# Side-chain swaps in a nanobody designed against a DUF1801 domain protein

The target was a DUF1801 domain-containing protein from Bacteroidota.

Target sequence: MASSKPQTIDDYMAAFPQSTQQAMQVVRDTIHSALPGLEETISYAIPAFKSKGKCLVYFAGYKTHVGMYPVPTAHPALSKAYEGYKTSGKGAVQFPLNKKMPVALIKKTVKLMYVEQLQKLKG

Starting nanobody, numbered sequentially along the chain: EVKLVESGGGLVQPGGSLRLSCAASGSVDNIFAMGWYRQTPGKQRDLVADIIFEGHTDYGDSVKGRFTISRDNTKNTVYLQMNSLKPEDTAVYYCYGKDISRRDYWGQGTQVTVSS

In silico complex, binder last:
Amino acid sequence: MASSKPQTIDDYMAAFPQSTQQAMQVVRDTIHSALPGLEETISYAIPAFKSKGKCLVYFAGYKTHVGMYPVPTAHPALSKAYEGYKTSGKGAVQFPLNKKMPVALIKKTVKLMYVEQLQKLKG
Amino acid sequence: EVKLVESGGGLVQPGGSLRLSCAASGSVDNIFAMGWYRQTPGKQRDLVADIIFEGHTDYGDSVKGRFTISRDNTKNTVYLQMNSLKPEDTAVYYCYGKDISRRDYWGQGTQVTVSS
Repeated sequence: MASSKPQTIDDYMAAFPQSTQQAMQVVRDTIHSALPGLEETISYAIPAFKSKGKCLVYFAGYKTHVGMYPVPTAHPALSKAYEGYKTSGKGAVQFPLNKKMPVALIKKTVKLMYVEQLQKLKG
Repeated sequence: EVKLVESGGGLVQPGGSLRLSCAASGSVDNIFAMGWYRQTPGKQRDLVADIIFEGHTDYGDSVKGRFTISRDNTKNTVYLQMNSLKPEDTAVYYCYGKDISRRDYWGQGTQVTVSS
């Protein structure tokens, strides 16, 4: 078989139930709103956003949640806000499908991730 | 800091199988991705397979369907099951890791040789 990897975020999301697609669309739109000019791509067979040739943030759909990575949940600016969310390890956060996507928190998170990535690039 | 240690390389006949292991130690709580690249002399390192937390994987086109990456979260170890090996798979295989701060880590490499 040739590649089974989805080619676009639209292709990826189309494989999910409509309610999951809607939740993922909120996450996708929120990331774009927070950081205009990010390029969409597929990496690890899941949606990703690139800045300056490097992937910044990924998301994926699941049966009961949307996952986002790699979230620095231990950062002092974020840790309290993420206490109410399930984290399944090193930089993964689960946003339950039975709750609204936390738009403000996602914006804050990806902006912080972007600032940290810029600092790594400048050295 | 993270240290990556590979094992499982060796000599095998075409059509055979090998299983590589890579164990991460040190500051492993921050490891976001682990995987394998391979290199033949005079060429760049090419992606073989990698896996991020929650089990999402990516494979190089030439190994898809023959190789399987898997992970034991409790041991911070990834495995590469290599089936239906071909002479073209001969290379040094490097374990690779990336932490949530986007630092890259490389193992020492293990030789895989597929020869009649």

All structures and outcomes here were computed predictions, and none was measured in a laboratory.

## F32S

The CDR1 swap F32S left predicted binding essentially unchanged, and the starting design remained the current lead. The phenylalanine had rested against target Y58, Y69 and P70, whereas serine only grazed target K90. Binder F53 left target S88 and took over those three contacts, which may have compensated for the missing ring.

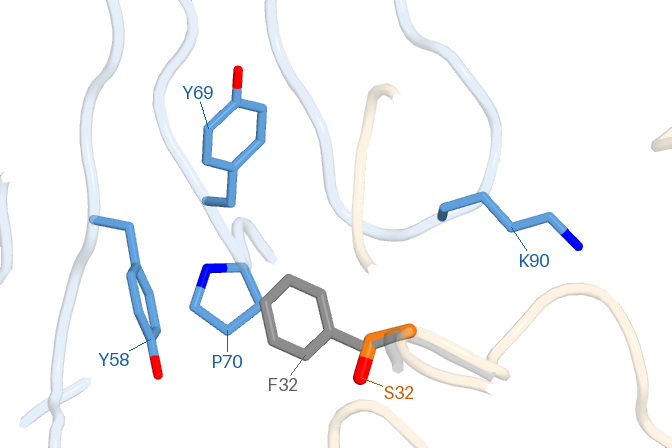
F32S near target Y58, Y69, P70 and K90, with the old side chain gray, the new one orange and target residues blue. The close-ups each come from a single predicted structure, whose polar contacts are dashed; the description keeps to bonds found in a majority of the models.

## V28G, T57A and D58I

This mutant was predicted to be tolerated, without displacing the current lead. Binder V28 in CDR1 lost a faint contact with target K90, and T57 in CDR2 lost similar ones with target Y44 and A45. D58I, also in CDR2, removed a salt bridge to target K5 but still touched target Y44, suggesting that the charge pair was dispensable.

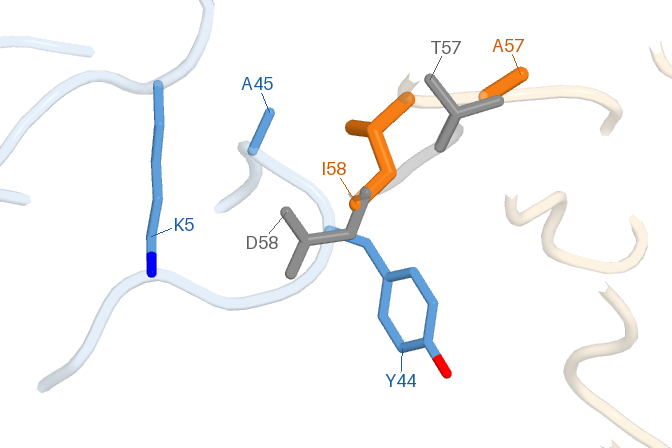
D58I and T57A near target K5, Y44 and A45.

## I31R, I52Y and D58T

Together these swaps were predicted to be severely damaging, and they were discarded. Binder I31 had brushed target K90, I52 had lain against target Y44 and Y69, and D58 had engaged target K5 and Y44. The mutant could not be placed reliably on the target. Crowding by the larger tyrosine was one possible cause, but no single swap could be blamed.

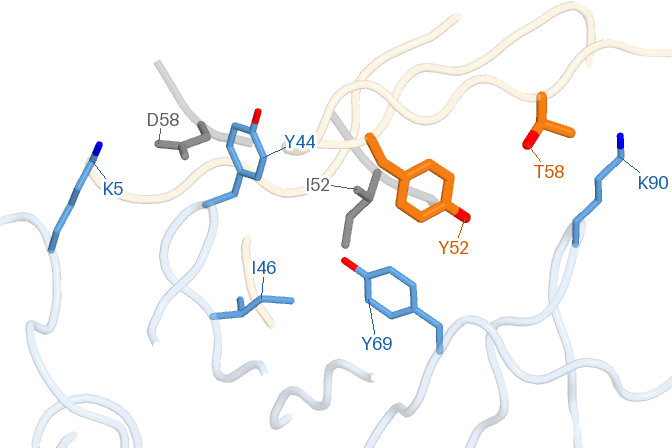
I52Y and D58T near target K5, Y44, I46, Y69 and K90.

## D50E, T57N and R102L

The triple mutant outperformed the starting design in silico and became the current lead. In CDR2, E50 stayed against target Y44 without the aspartate's hydrogen bond, and N57 remained peripheral. In CDR3, L102 kept the contact with target L56 but lost the arginine's hydrogen bond to target Q117. An uncharged side chain may have suited that nonpolar neighbor better, although the swaps' contributions were not separated.

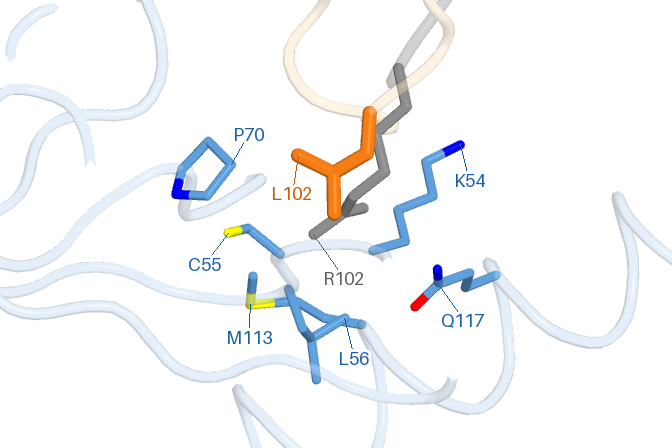
R102L near target K54, C55, L56, P70, M113 and Q117.

## F53L

Predicted binding improved with F53L in CDR2, which was carried forward. Leucine preserved the ring's contacts with target S88 and K90 and added target A92, while binder D58 gained a hydrogen bond to the backbone of target Y44. A smaller side chain perhaps let CDR2 settle more closely against the target.

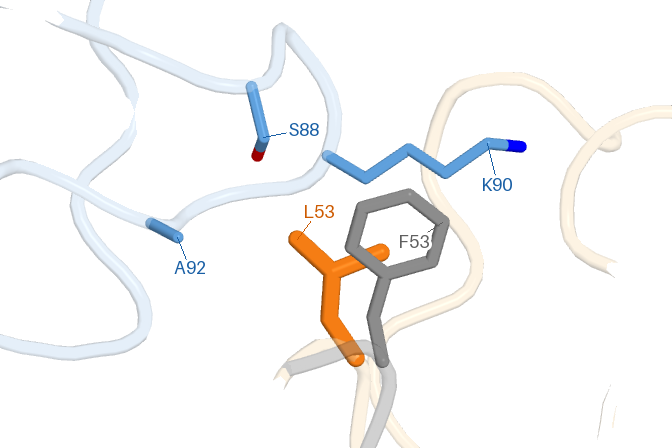
F53L near target S88, K90 and A92.

## H56V

H56V in CDR2 was expected to give a weaker binder and was not kept. Valine still touched target I46 but could not replace the histidine's hydrogen bond to target Y62. Binder D58 also lost its bond to the backbone of target Y44, so the cost probably extended beyond one residue.

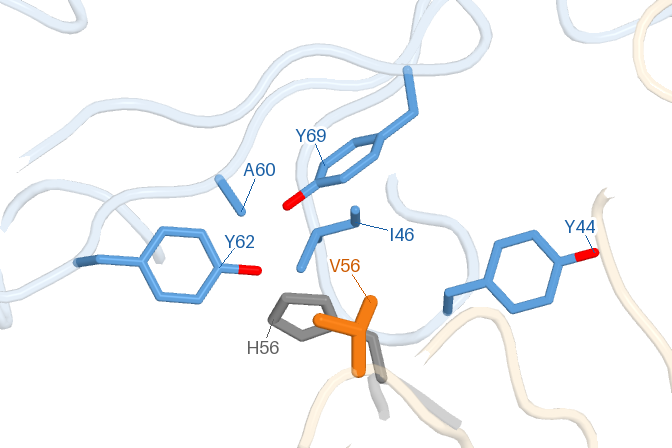
H56V near target Y44, I46, A60, Y62 and Y69.

## D58V

D58V scored about level with the current lead, which was retained. Valine remained against target Y44 but gave up the salt bridge to target K5 and the hydrogen bond to the target Y44 backbone. Binder S101 also lost a hydrogen bond to target K120. As with isoleucine earlier, nonpolar contact seemed sufficient at position 58.

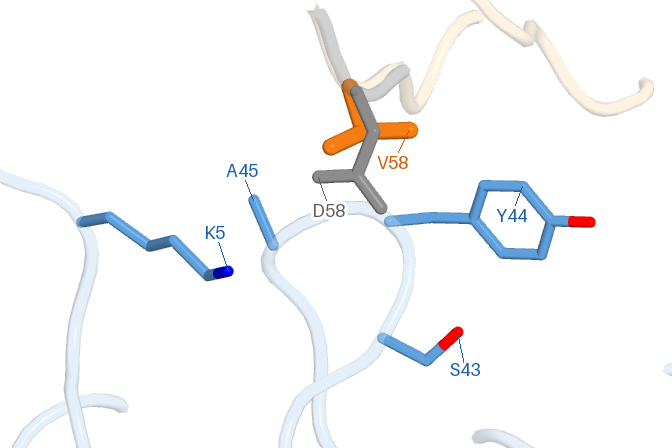
D58V near target K5, S43, Y44 and A45.

## L102H

This CDR3 swap was predicted to be advantageous, and the mutant became the current lead. Leucine had touched target L56 and Q117. Histidine touched target L56 and P70 and hydrogen-bonded to the target L56 backbone, which leucine's side chain cannot do. These gains apparently outweighed the loss of the bond between binder S101 and target K120.

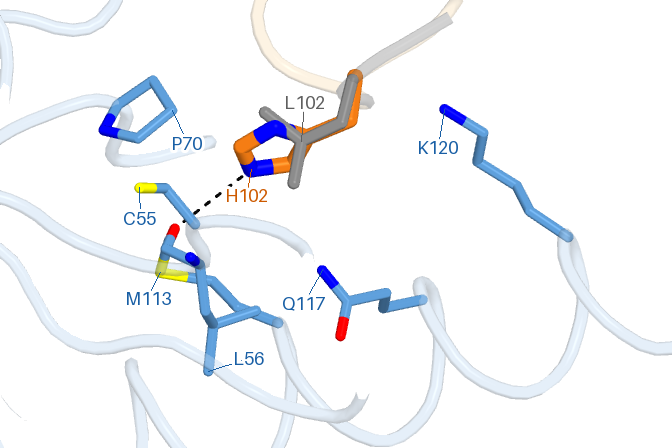
L102H near target C55, L56, P70, M113, Q117 and K120.

## H56R

H56R was far inferior by the score and was dropped. Arginine touched target I46 and Y62, but lost the contact with target Y44 and exchanged the hydrogen bond to target Y62 for one to the backbone of target G61. The long, charged side chain probably fitted poorly where a compact ring had sat.

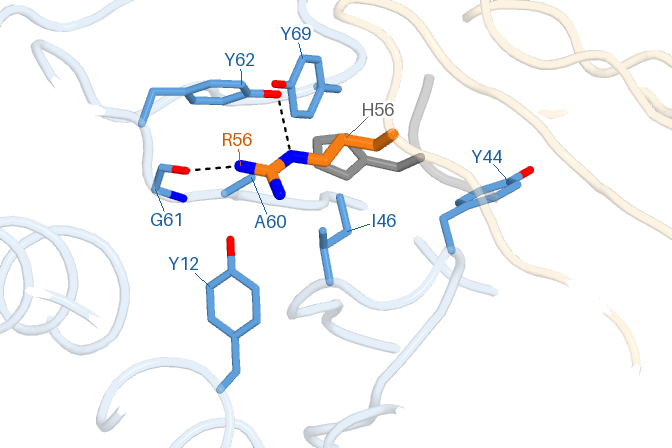
H56R near target Y12, Y44, I46, A60, G61, Y62 and Y69.

## L53V

L53V was expected to yield a stronger binder and replaced the current lead. Both side chains rested against target K90, but with valine the binder's framework residue N73 also reached that lysine. Shortening position 53 again may have allowed the nanobody to approach this target loop more closely.

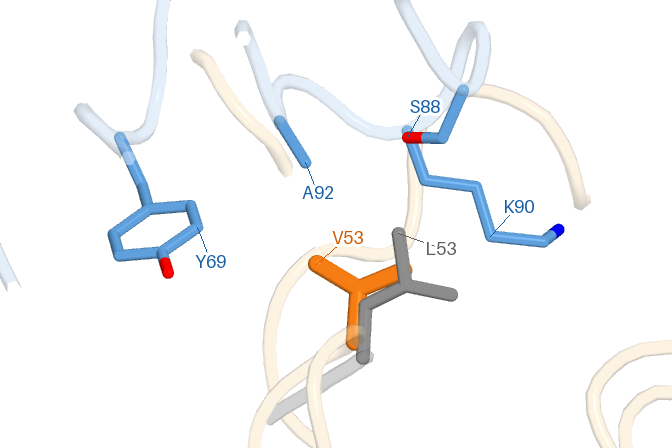
L53V near target Y69, S88, K90 and A92.

## I52S

Predicted binding fell sharply with I52S in CDR2, and the swap was rejected. Isoleucine had lain against target Y44, whereas the serine mutant had no dependable modelled orientation. A small polar group presumably could not supply the nonpolar surface that the tyrosine ring needed.

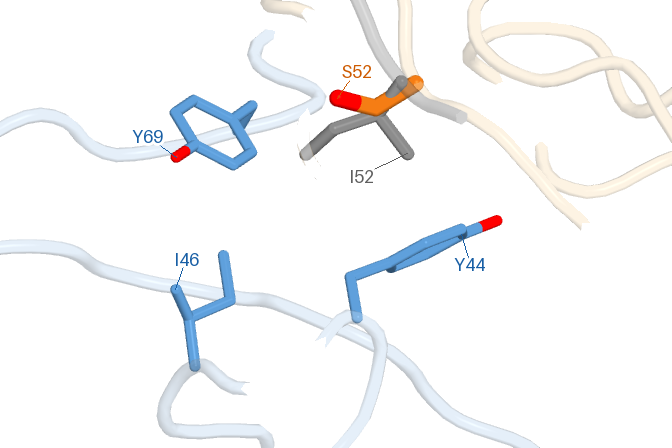
I52S near target Y44, I46 and Y69.

## F32P

The F32P mutant underperformed by a wide margin in silico and was set aside. Phenylalanine had contacted target Y58, Y69 and P70; with proline, the binder's placement became uncertain. Since serine had been tolerated, proline may have distorted the CDR1 backbone. However, the binder also no longer had F53 to fill the vacated site.

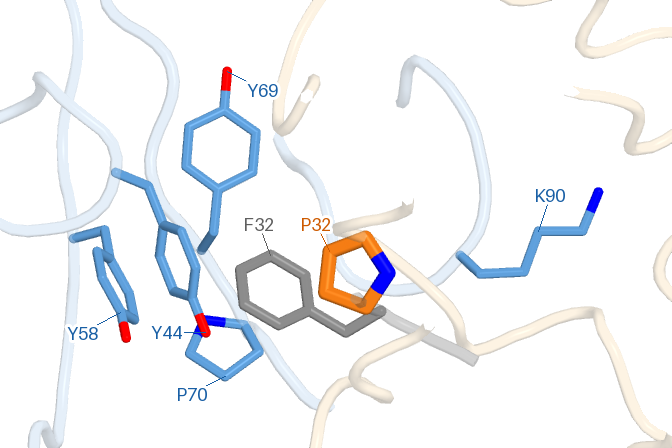
F32P near target Y44, Y58, Y69, P70 and K90.

## H56I

H56I reduced predicted binding, so the current lead stood. Isoleucine kept target I46 and reached target Y69, but lost target Y44 and the hydrogen bond to target Y62. Binder F32 and A33 gained contacts with target Y44, and binder D58 with target A45, yet binder E50 and D58 both lost hydrogen bonds to target Y44. The added nonpolar contact apparently did not repay these polar losses.

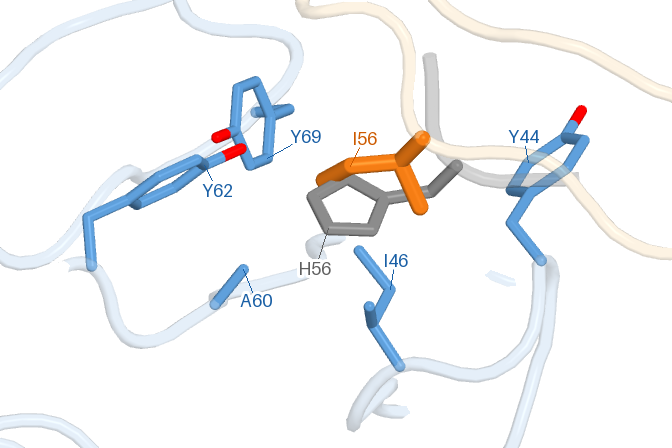
H56I near target Y44, I46, A60, Y62 and Y69.

## V53F, I100V and S101V

This combination was inferior by the score and was not adopted. F53 touched target S88 as well as K90, but binder N73 lost its contact with that lysine. In CDR3, V100 kept target P70 and K90 but lost P72, while V101 met target K120 more fully than serine had. The result agreed with the earlier preference for a smaller residue 53, although the CDR3 swaps could also have contributed.

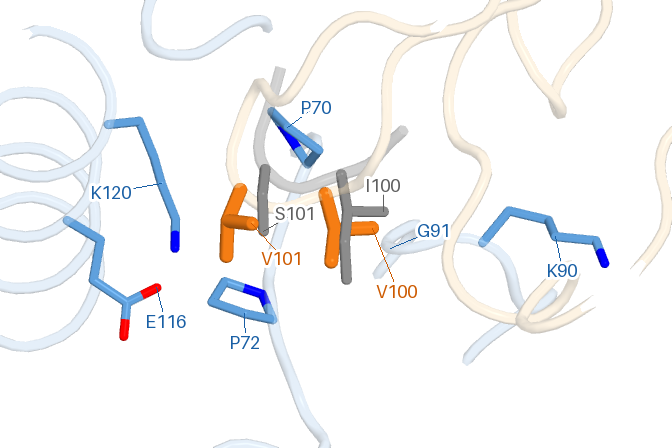
I100V and S101V near target P70, P72, K90, G91, E116 and K120.

## V53A

V53A was predicted to be tolerated but offered no clear gain, and valine was kept. Alanine still touched target K90, suggesting that a small side chain sufficed and that the benefit of shortening had levelled off.

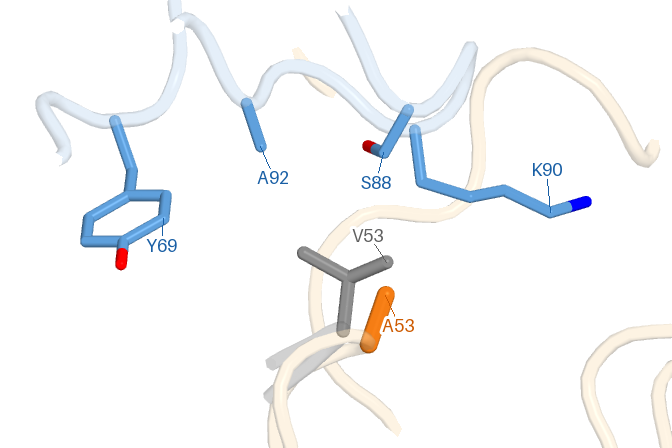
V53A near target Y69, S88, K90 and A92.

## H56W

H56W was predicted to be highly damaging and was discarded. Tryptophan preserved both the target I46 contact and the hydrogen bond to target Y62, while exchanging target Y44 for A60. The hydrogen bond alone was therefore not enough, and histidine's size and shape probably mattered too.

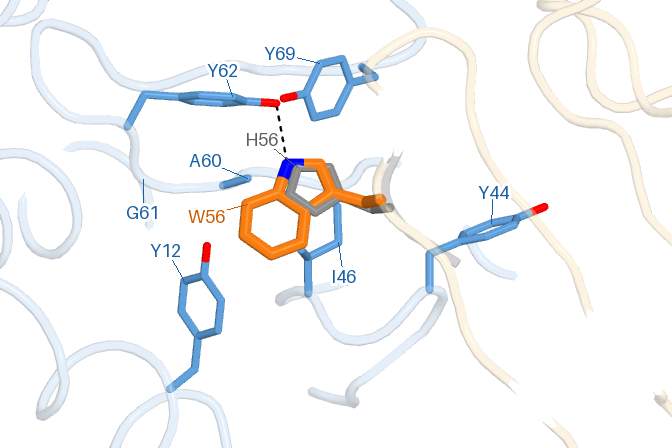
H56W near target Y12, Y44, I46, A60, G61, Y62 and Y69.

## I100L

The I100L mutant underperformed the current lead in silico and was not retained. Leucine kept target P70 and K90 but touched G91 in place of P72. Binder H102 also lost its contact with target P70 and its hydrogen bond to the target L56 backbone. Moving the side-chain branch point thus appeared to unsettle the neighboring part of CDR3.

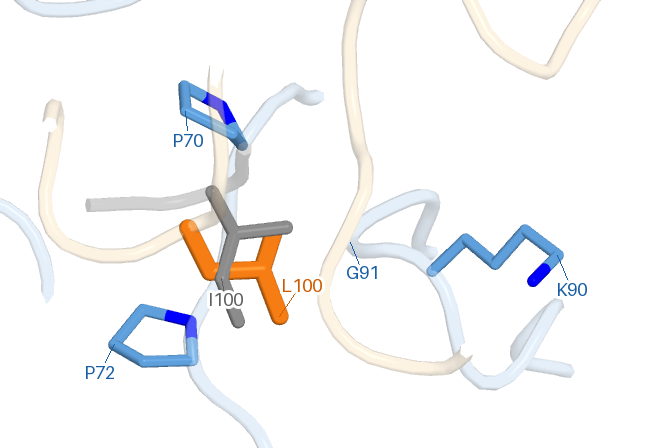
I100L near target P70, P72, K90 and G91.

## The best design and the target's preferences

The best design carried D50E, F53V, T57N and R102H relative to the start. It was far superior by the score, and its interface was modelled with confidence.

Best design: EVKLVESGGGLVQPGGSLRLSCAASGSVDNIFAMGWYRQTPGKQRDLVAEIIVEGHNDYGDSVKGRFTISRDNTKNTVYLQMNSLKPEDTAVYYCYGKDISHRDYWGQGTQVTVSS

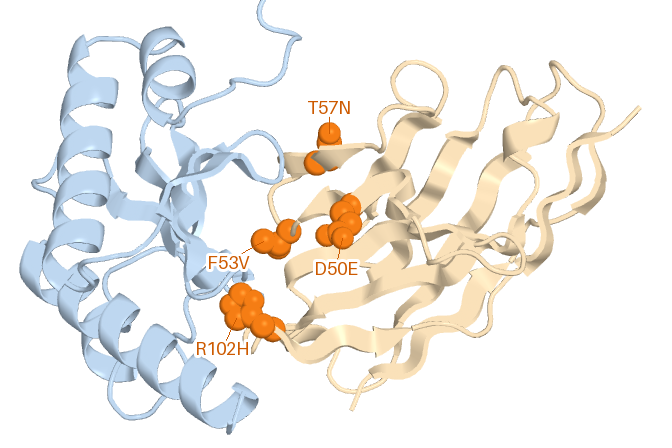
The whole final complex, with the target pale blue, the binder pale orange and side chains that differ from the start as orange spheres.

The predictions favored a CDR2 fitted around target Y44, with nonpolar isoleucine at binder position 52 and compact, polar histidine at 56, which also reached target I46 and Y62. Binder E50 hydrogen-bonded to target Y44 in the best design, though that swap was never tested alone. Position 58 accepted branched nonpolar residues despite losing its salt bridge.

At binder position 53, small valine or alanine was preferred, beside a target K90 that was also engaged by binder V28, D29, N73 and N76. Binder F32 covered target Y58, Y69 and P70. In CDR3, the models favored isoleucine at 100 against target P70 and P72, and histidine at 102, bonded to the target L56 backbone.

The predictions argued against proline at binder position 32, serine at 52, bulky rings at 53, leucine at 100, and every replacement tried for H56, especially the larger arginine and tryptophan.